# Designing a minibinder for a YbjN domain-containing protein

A phenylalanine on a surface loop is the landmark of this site on a YbjN domain-containing protein from Pedobacter sp. The binder, an 88-residue miniprotein, sets two helices around it and runs a short strand alongside one of the target's. All structures and outcomes here are computed, with each change judged from a predicted interface rather than measured.

Target sequence: MVPNKILEAQAFWSHEQELADKDSISQIAAQFSGIPPIHDHEGSLTLTTSYLSINGETDLIIQLTDIDQLYLGFDDVYRRNFIKNFGLTCQPLRITYSNSLKAEVVYIIADYNFVGCAMTEQLFNQIHDLLS

Starting binder: QEEEMIFYLKQFLRFLRNHYEELLNVDFTAADLREAIEILEMILRVFDDKITDAERAMLRRLIRRLSQVKPRRGGRRKFGRFASFPRQ

Here is the predicted structure of the unmutated complex.
């Protein structure tokens, strides 16, 4: 049973440490609308009342109570030119989370399409509402 | 493959034309601004035979205008939406 499913999407994502090496050719390609944003992983995203998961070749699971920070926007790690149209129509969600074993930062883009990635903002809103 | 790439290139150029003034008001860091200019210059070189004279002129003008923009100082930007959840 998958009780309390709130949101489903297709997502591109990366650990912050994976983003240091992205070259200029990848950034040029990312400007084209048919090319995904800069990313290292992809999969099926599910938000429940308890956790966020992205399942693909590499899986991500984040317990919502482990989340320390949400940020919707660009920074010096996920740069503006990693997304089509110089990031005018889409901003990544950065999640900072930690537990007793580790502290992590990930960047997520949800339902990237021709128009933008409005589901990413919805993801921010839903997690914020759940933790408020 | 080539047809698809040219289609996406034309979509990108159309976006730039339609959002020209908005792009000039983007709050670029110095690194982002430099990288954006490099991307536009590479498009001019690589796709010279696939773009019209009007598109080329628009790109050259945009590069010139972006080169005159004063970038923000480095560090993290504060224009995004932010939420923190303090620990017990």

The landmark is the target's Phe86, flanked by Arg79, Arg80 and Leu88. The binder's first helix also reaches the target's Phe32, while its strand pairs with the stretch from Asp68 to Leu72. Each trial makes substitutions in the incumbent, the best binder so far, and is compared with it.

## The helices and the tail

Trial 1. What happens on changing alanine 36 to arginine, phenylalanine 47 to leucine and arginine 76 to glutamate?

Result: Computed binding goes down, and the incumbent stays. In the second helix, Arg36 still touches the target's Phe86 but brings a positive charge near its Arg80. Leu47 gives up contact with target Phe32, and Glu76, in a loop, loses the salt bridge to target Asp76. Any of these could contribute.

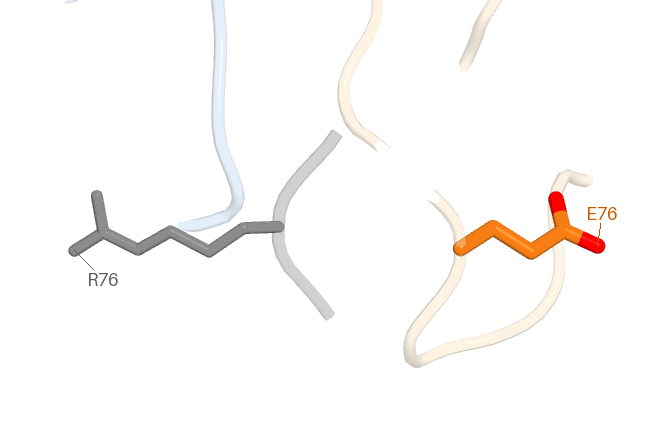
Arginine 76 to glutamate, with the old binder laid onto the new pose, the old side chain gray and the new orange; target residues, blue in these close-ups, are too distant to appear. Only one of the repeated predictions is pictured each time, with dashes for its possible hydrogen bonds; the discussion ignores those that don't recur across predictions.

Trial 2. How does the binder fare with tyrosine 8 to methionine, alanine 83 to isoleucine and arginine 87 to serine?

Result: Predicted binding is essentially unchanged, so none is kept. Met8, in the first helix, stays on target Phe32 and trades Gly34 for Ile35. Ile83 keeps the strand pairing and adds packing against target Phe124 and His128. Ser87, in the tail, drops the bonds to target Asp68 and Ser98. Gains and losses may cancel, or all may be small.

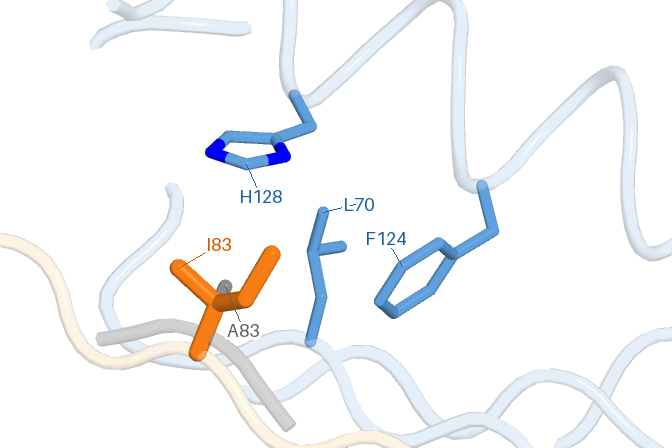
Alanine 83 to isoleucine, with target Leu70, Phe124 and His128.

Trial 3. What about arginine 77 to lysine with arginine 87 to threonine?

Result: The variant scores level with the incumbent and is set aside. Neither residue at loop position 77 holds a lasting contact. Thr87 loses the salt bridge to target Asp68 and the hydrogen bonds to Ser98, suggesting that these contribute little.

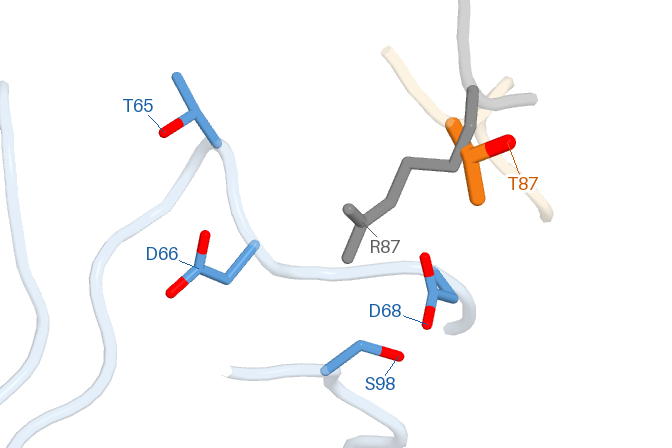
Arginine 87 to threonine, with target Thr65, Asp66, Asp68 and Ser98.

Trial 4. What follows from phenylalanine 28 to tyrosine, glutamate 35 to lysine and isoleucine 43 to valine?

Result: Computed binding holds steady, and the incumbent remains. Tyr28, in the loop between the helices, rests on target Arg80 as phenylalanine does. Lys35 abandons the salt bridge to target Arg79 but hydrogen-bonds to Ser24 and lies against Gln27 and Asn81, which may compensate. Val43 loses only a glancing contact with target Phe32.

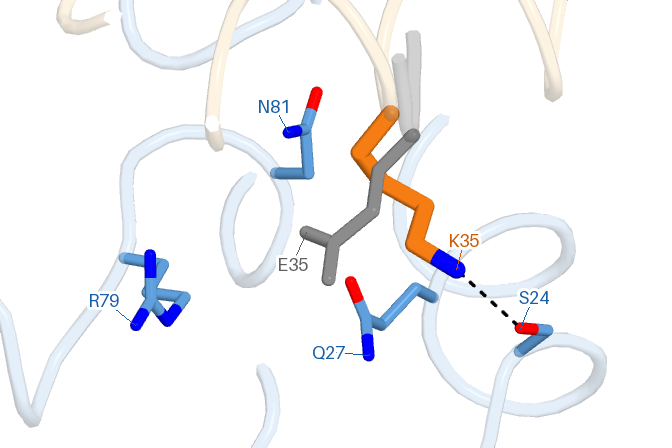
Glutamate 35 to lysine, with target Ser24, Gln27, Arg79 and Asn81.

Trial 5. How does the first helix respond to leucine 9 to glutamine and phenylalanine 12 to serine?

Result: This design is predicted to bind worse and is dropped. Gln9 still meets target Phe32. The binder's Phe12, however, spans target Gln31, Phe32 and Phe86, whereas serine offers only a hydrogen bond to the Gln31 backbone. The binder's Tyr8 also slips off Phe32. Lost nonpolar packing is the likely cost.

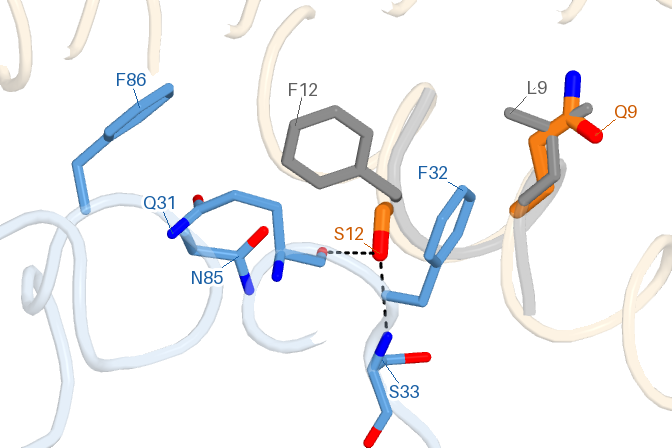
Phenylalanine 12 to serine and leucine 9 to glutamine, with target Gln31, Phe32, Ser33, Asn85 and Phe86.

Trial 6. And the second helix, with alanine 31 to lysine and glutamate 35 to aspartate?

Result: Predicted binding is improved, and this becomes the incumbent. Lys31 reaches target Arg79, which alanine does not. The shorter Asp35 leaves that arginine and only grazes target Gln27 and Asn81, while the binder's Asp32 takes up the salt bridge. The rearrangement may suit Arg79 better, but neither substitution can be credited alone.

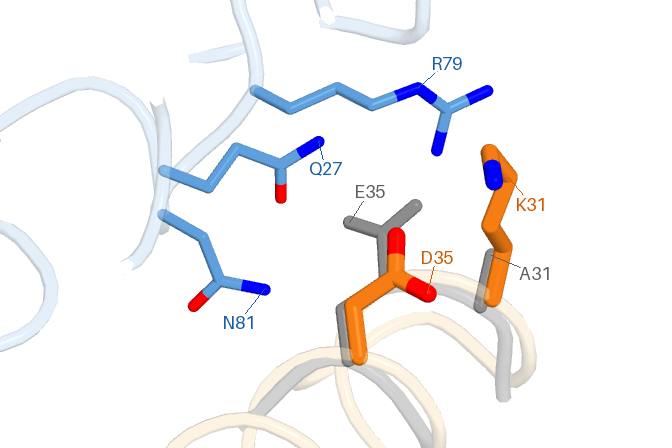
Glutamate 35 to aspartate and alanine 31 to lysine, with target Gln27, Arg79 and Asn81.

## The strand and the helical face

Trial 7. What comes of phenylalanine 85 to tyrosine with proline 86 to arginine?

Result: There is no clear change in computed binding, and neither is retained. Tyr85 keeps the strand's backbone bond to target Asp68 and the packing on Ile67, Leu70, His128 and Leu131, adding a hydrogen bond to His128. Binder position 86 makes no stable contact either way.

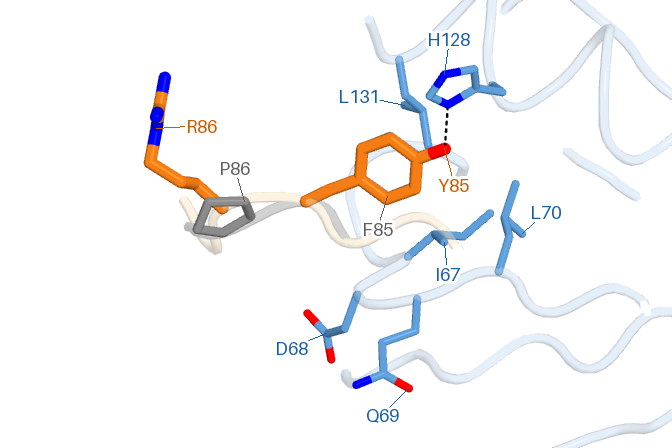
Phenylalanine 85 to tyrosine and proline 86 to arginine, with target Ile67, Asp68, Gln69, Leu70, His128 and Leu131.

Trial 8. What is the effect of glutamate 22 to lysine and leucine 23 to proline?

Result: The variant scores far below the incumbent and is discarded. Both positions, late in the first helix, lose target Leu88, and position 23 also loses Phe86. The binder's Leu16 and Val26 come away from target Phe86 and Arg80, respectively. Proline lacks the backbone hydrogen a helix uses for bonding, so local distortion could explain the wider losses.

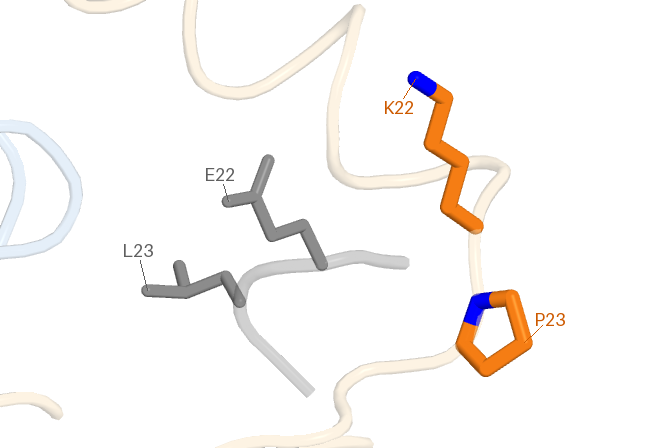
Leucine 23 to proline and glutamate 22 to lysine, with the old binder laid onto the new pose and no target residue near enough to draw.

Trial 9. Where do tyrosine 8 to arginine and valine 26 to alanine lead?

Result: Computed binding goes up, and both pass into the new incumbent. Arg8 keeps tyrosine's contacts with target Phe32 and Gly34, extends to Ile35 and hydrogen-bonds to the Ser33 backbone. Ala26 only brushes target Arg80 and Leu88, against which valine packs. Arginine's long stem and polar tip plausibly suit this target loop, though the alanine may also matter.

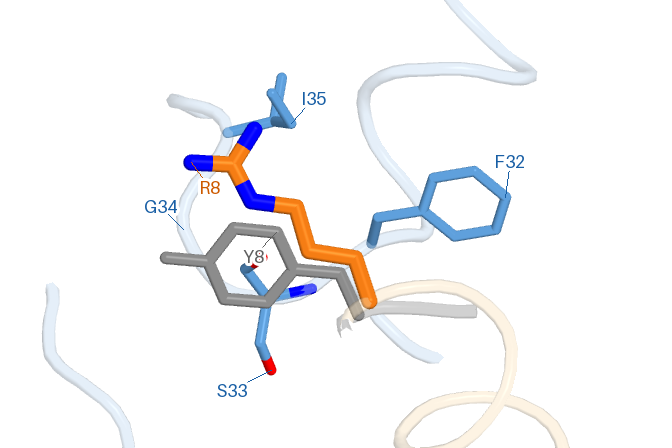
Tyrosine 8 to arginine, with target Phe32, Ser33, Gly34 and Ile35.

Trial 10. What if aspartate 32 to glutamate accompanies phenylalanine 85 to tyrosine?

Result: The design scores about the same as the incumbent, which stays. Glu32 exchanges a hydrogen bond with target Asn81 for one to the Arg80 backbone, and lies against Arg79 and Arg80. Tyr85 again bonds to target His128 without evident benefit, so the ring's packing probably matters more than a hydroxyl.

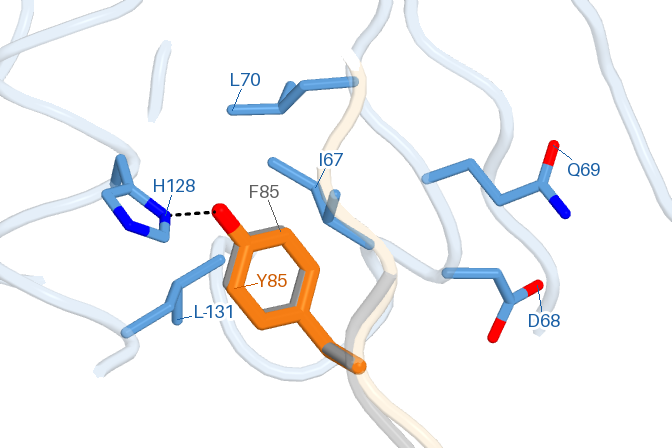
Phenylalanine 85 to tyrosine, with target Ile67, Asp68, Gln69, Leu70, His128 and Leu131.

Trial 11. How do arginine 8 to glutamine and alanine 83 to isoleucine compare with the incumbent?

Result: Predicted binding is reduced, and both are dropped. Gln8 hydrogen-bonds to target Ser33 and Gly34 and still touches Phe32, but no longer packs against Gly34 or Ile35. Ile83 makes the same contacts as in trial 2, where the outcome is neutral. Suspicion therefore falls on the shorter reach at position 8.

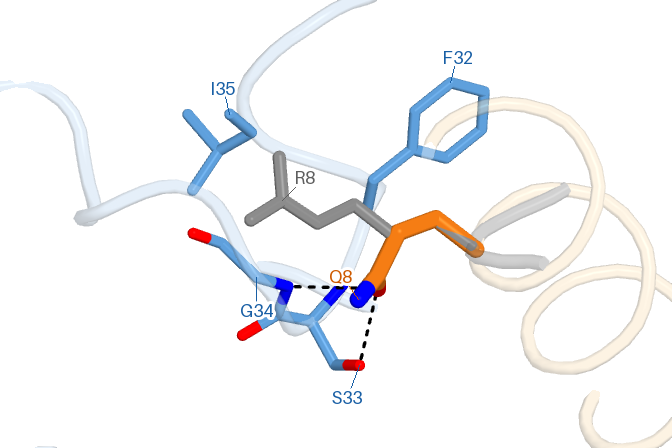
Arginine 8 to glutamine, with target Phe32, Ser33, Gly34 and Ile35.

## The loops and neighbouring helices

Trial 12. What happens with aspartate 35 to glutamate and lysine 78 to arginine?

Result: Computed binding stays about where it is, and neither is adopted. In this incumbent Asp35 forms a salt bridge with target Arg79; glutamate preserves it and adds a hydrogen bond to Asn81. Loop position 78 moves from packing on target Tyr71 and Asp75 to hydrogen-bonding with Tyr71 and Phe74. Both substitutions conserve charge, which may explain the tolerance.

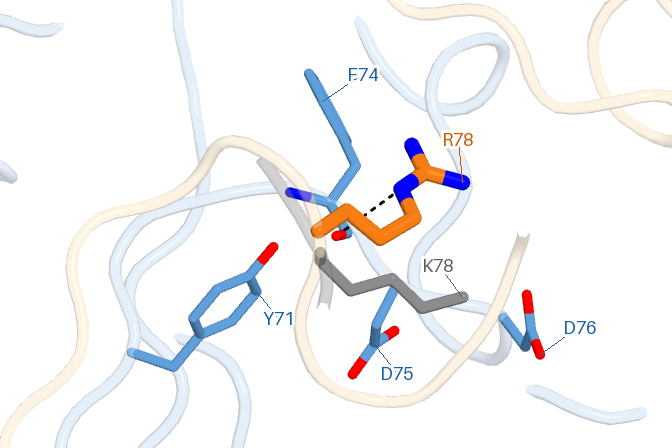
Lysine 78 to arginine, with target Tyr71, Phe74, Asp75 and Asp76.

Trial 13. What about phenylalanine 47 to methionine with arginine 87 to lysine?

Result: Predicted binding is effectively unchanged, and the incumbent stands. Binder position 47 now has no lasting contact with either side chain. Lys87 keeps the salt bridge to target Asp68 and swaps Asp66 for Ser98, consistent with an adaptable tail.

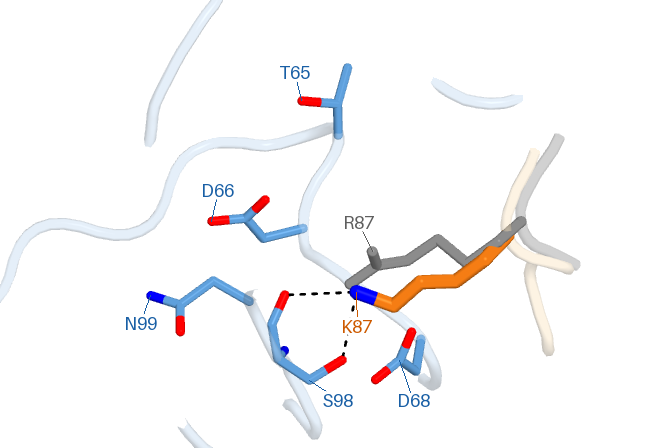
Arginine 87 to lysine, with target Thr65, Asp66, Asp68, Ser98 and Asn99.

Trial 14. How does the design fare with arginine 8 to leucine, phenylalanine 12 to valine and aspartate 32 to serine?

Result: It is predicted to bind much worse and is discarded. Leu8 retains only target Phe32. Val12 loses target Phe32 and Phe86 and scarcely reaches Gln31. Ser32 preserves the hydrogen bond with target Asn81. As in trial 5, shrinking position 12 accompanies a decline, here perhaps compounded by the losses at position 8.

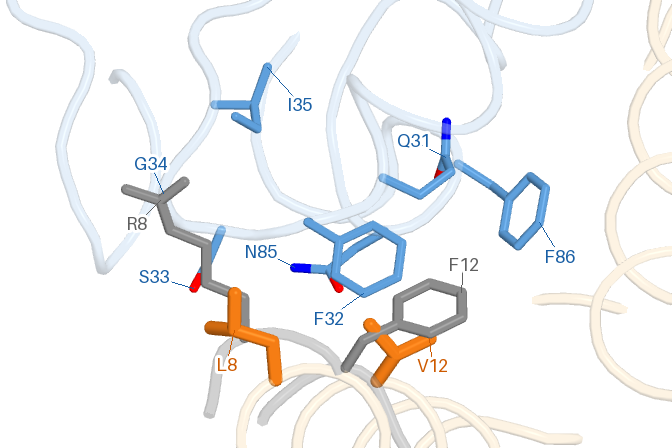
Arginine 8 to leucine and phenylalanine 12 to valine, with target Gln31, Phe32, Ser33, Gly34, Ile35, Asn85 and Phe86.

Trial 15. What follows from leucine 23 to glutamine and arginine 87 to glycine?

Result: Computed binding falls sharply, so the incumbent is kept. Polar Gln23 still touches target Leu88 but loses Phe86. Gly87 loses target Asp66 and Asp68. Since serine and threonine give up the contacts at 87 without apparent harm, the missing leucine is the likelier cause.

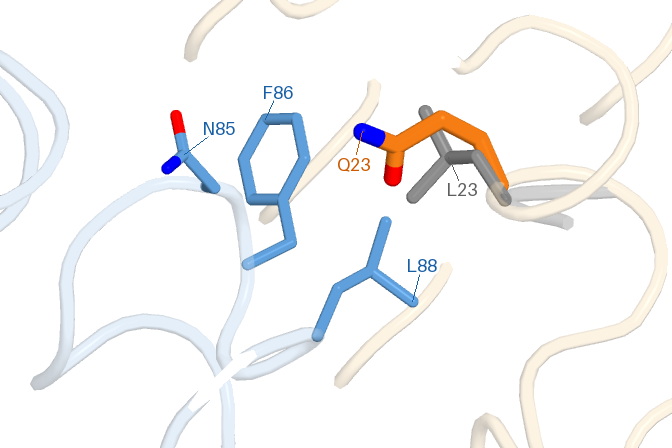
Leucine 23 to glutamine, with target Asn85, Phe86 and Leu88.

Trial 16. What comes of phenylalanine 28 to tryptophan, arginine 76 to isoleucine and arginine 77 to serine?

Result: This variant scores above the incumbent and replaces it. Trp28 lays a larger ring against target Arg80 and Phe86, the same partners phenylalanine has here. Neither outgoing arginine holds a firm contact, whereas Ile76 packs on target Tyr71 and Ser77 makes a backbone hydrogen bond to it. The binder's Gly75 also bonds to target Asp76. Either loop, or both, could supply the gain.

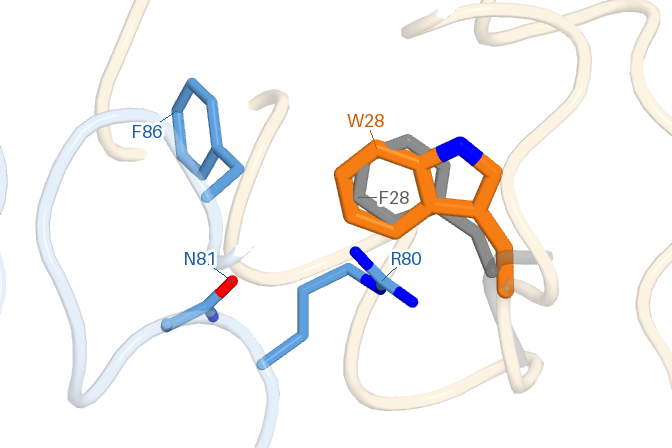
Phenylalanine 28 to tryptophan, with target Arg80, Asn81 and Phe86.

Trial 17. What is the effect of arginine 8 to tyrosine with alanine 36 to proline?

Result: Predicted binding is greatly reduced, and neither is kept. Tyr8 touches target Phe32 and Gly34 but not Ile35. Pro36 still meets target Phe86, so the contacts hardly explain so large a drop. Proline may strain the second helix, where the binder's Asp32 loses its hold on target Arg79.

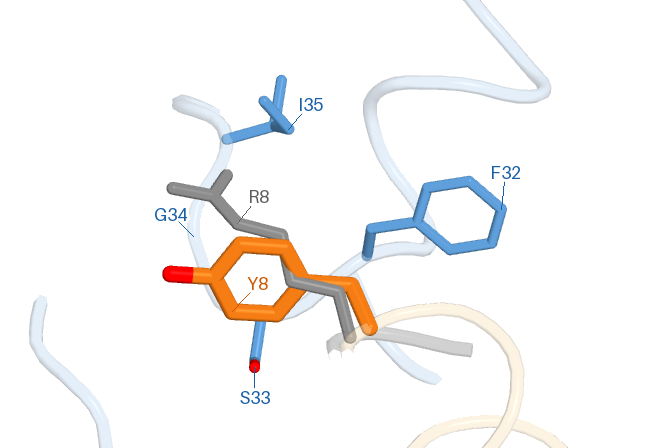
Arginine 8 to tyrosine, with target Phe32, Ser33, Gly34 and Ile35.

Trial 18. Where do leucine 16 to isoleucine and glutamate 22 to leucine lead?

Result: The design scores on a par with the incumbent, which remains. Ile16 maintains nonpolar packing on target Phe86. Leu22 only skims target Leu88, where glutamate rests against it, suggesting that this contact is minor.

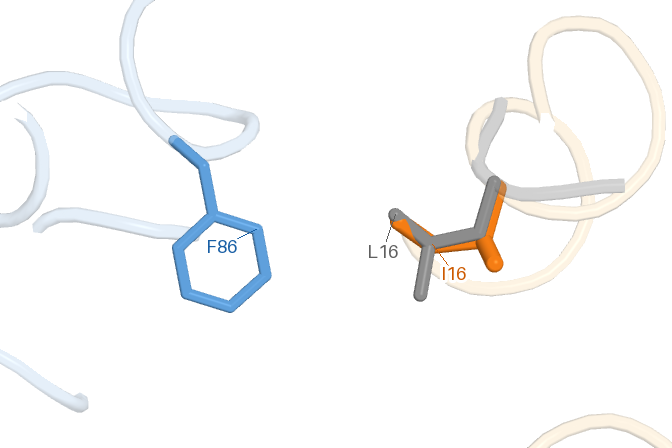
Leucine 16 to isoleucine, with target Phe86.

## The whole interface

The best design comes from trial 16 and also carries the substitutions from trials 6 and 9. It is predicted to bind far better than the start, and its modelled interface is confident.

Final binder: QEEEMIFRLKQFLRFLRNHYEELLNADWTAKDLRDAIEILEMILRVFDDKITDAERAMLRRLIRRLSQVKPRRGGISKFGRFASFPRQ

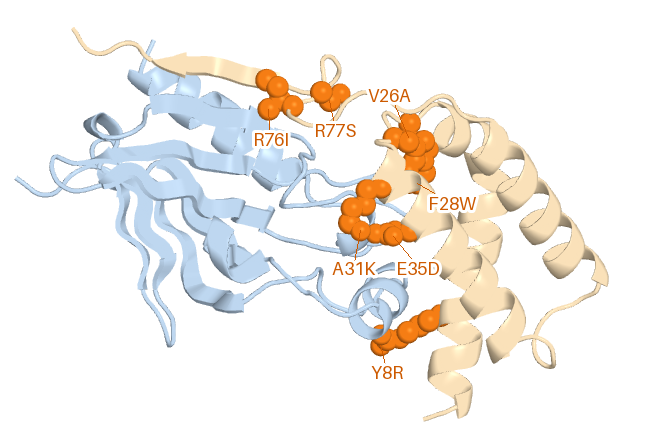
The final complex, with the target pale blue, the binder pale orange and side chains that differ from the start as orange spheres.

The predictions favor a nonpolar enclosure for the target's Phe86, formed by the binder's Phe12, Leu16, Leu23, Trp28, Ala36, Ile39 and Leu40. The strongest hints are for a large ring at 12, which also covers target Phe32, and leucine at 23, which also covers target Leu88. At binder position 8 they favor arginine, reaching along the target from Phe32 to Ile35.

Near the target's Arg79 and Arg80, the best design offers Trp28, Lys31, Asp32 and Asp35, though the acidic positions tolerate some change. Its Ile76 and Ser77 engage target Tyr71. Backbone bonds from binder positions 81, 83 and 85 pair with the target's strand, and either phenylalanine or tyrosine at 85 fits against target Ile67, Leu70, His128 and Leu131. The binder's Arg81, never varied, forms a salt bridge with target Glu121, while the one from Arg87 appears dispensable.

The predictions argue against small residues at binder position 12, glutamine at 23, proline at 23 or 36, and possibly arginine at 36 beside target Arg80. Because every trial combines substitutions, each of these preferences remains an inference.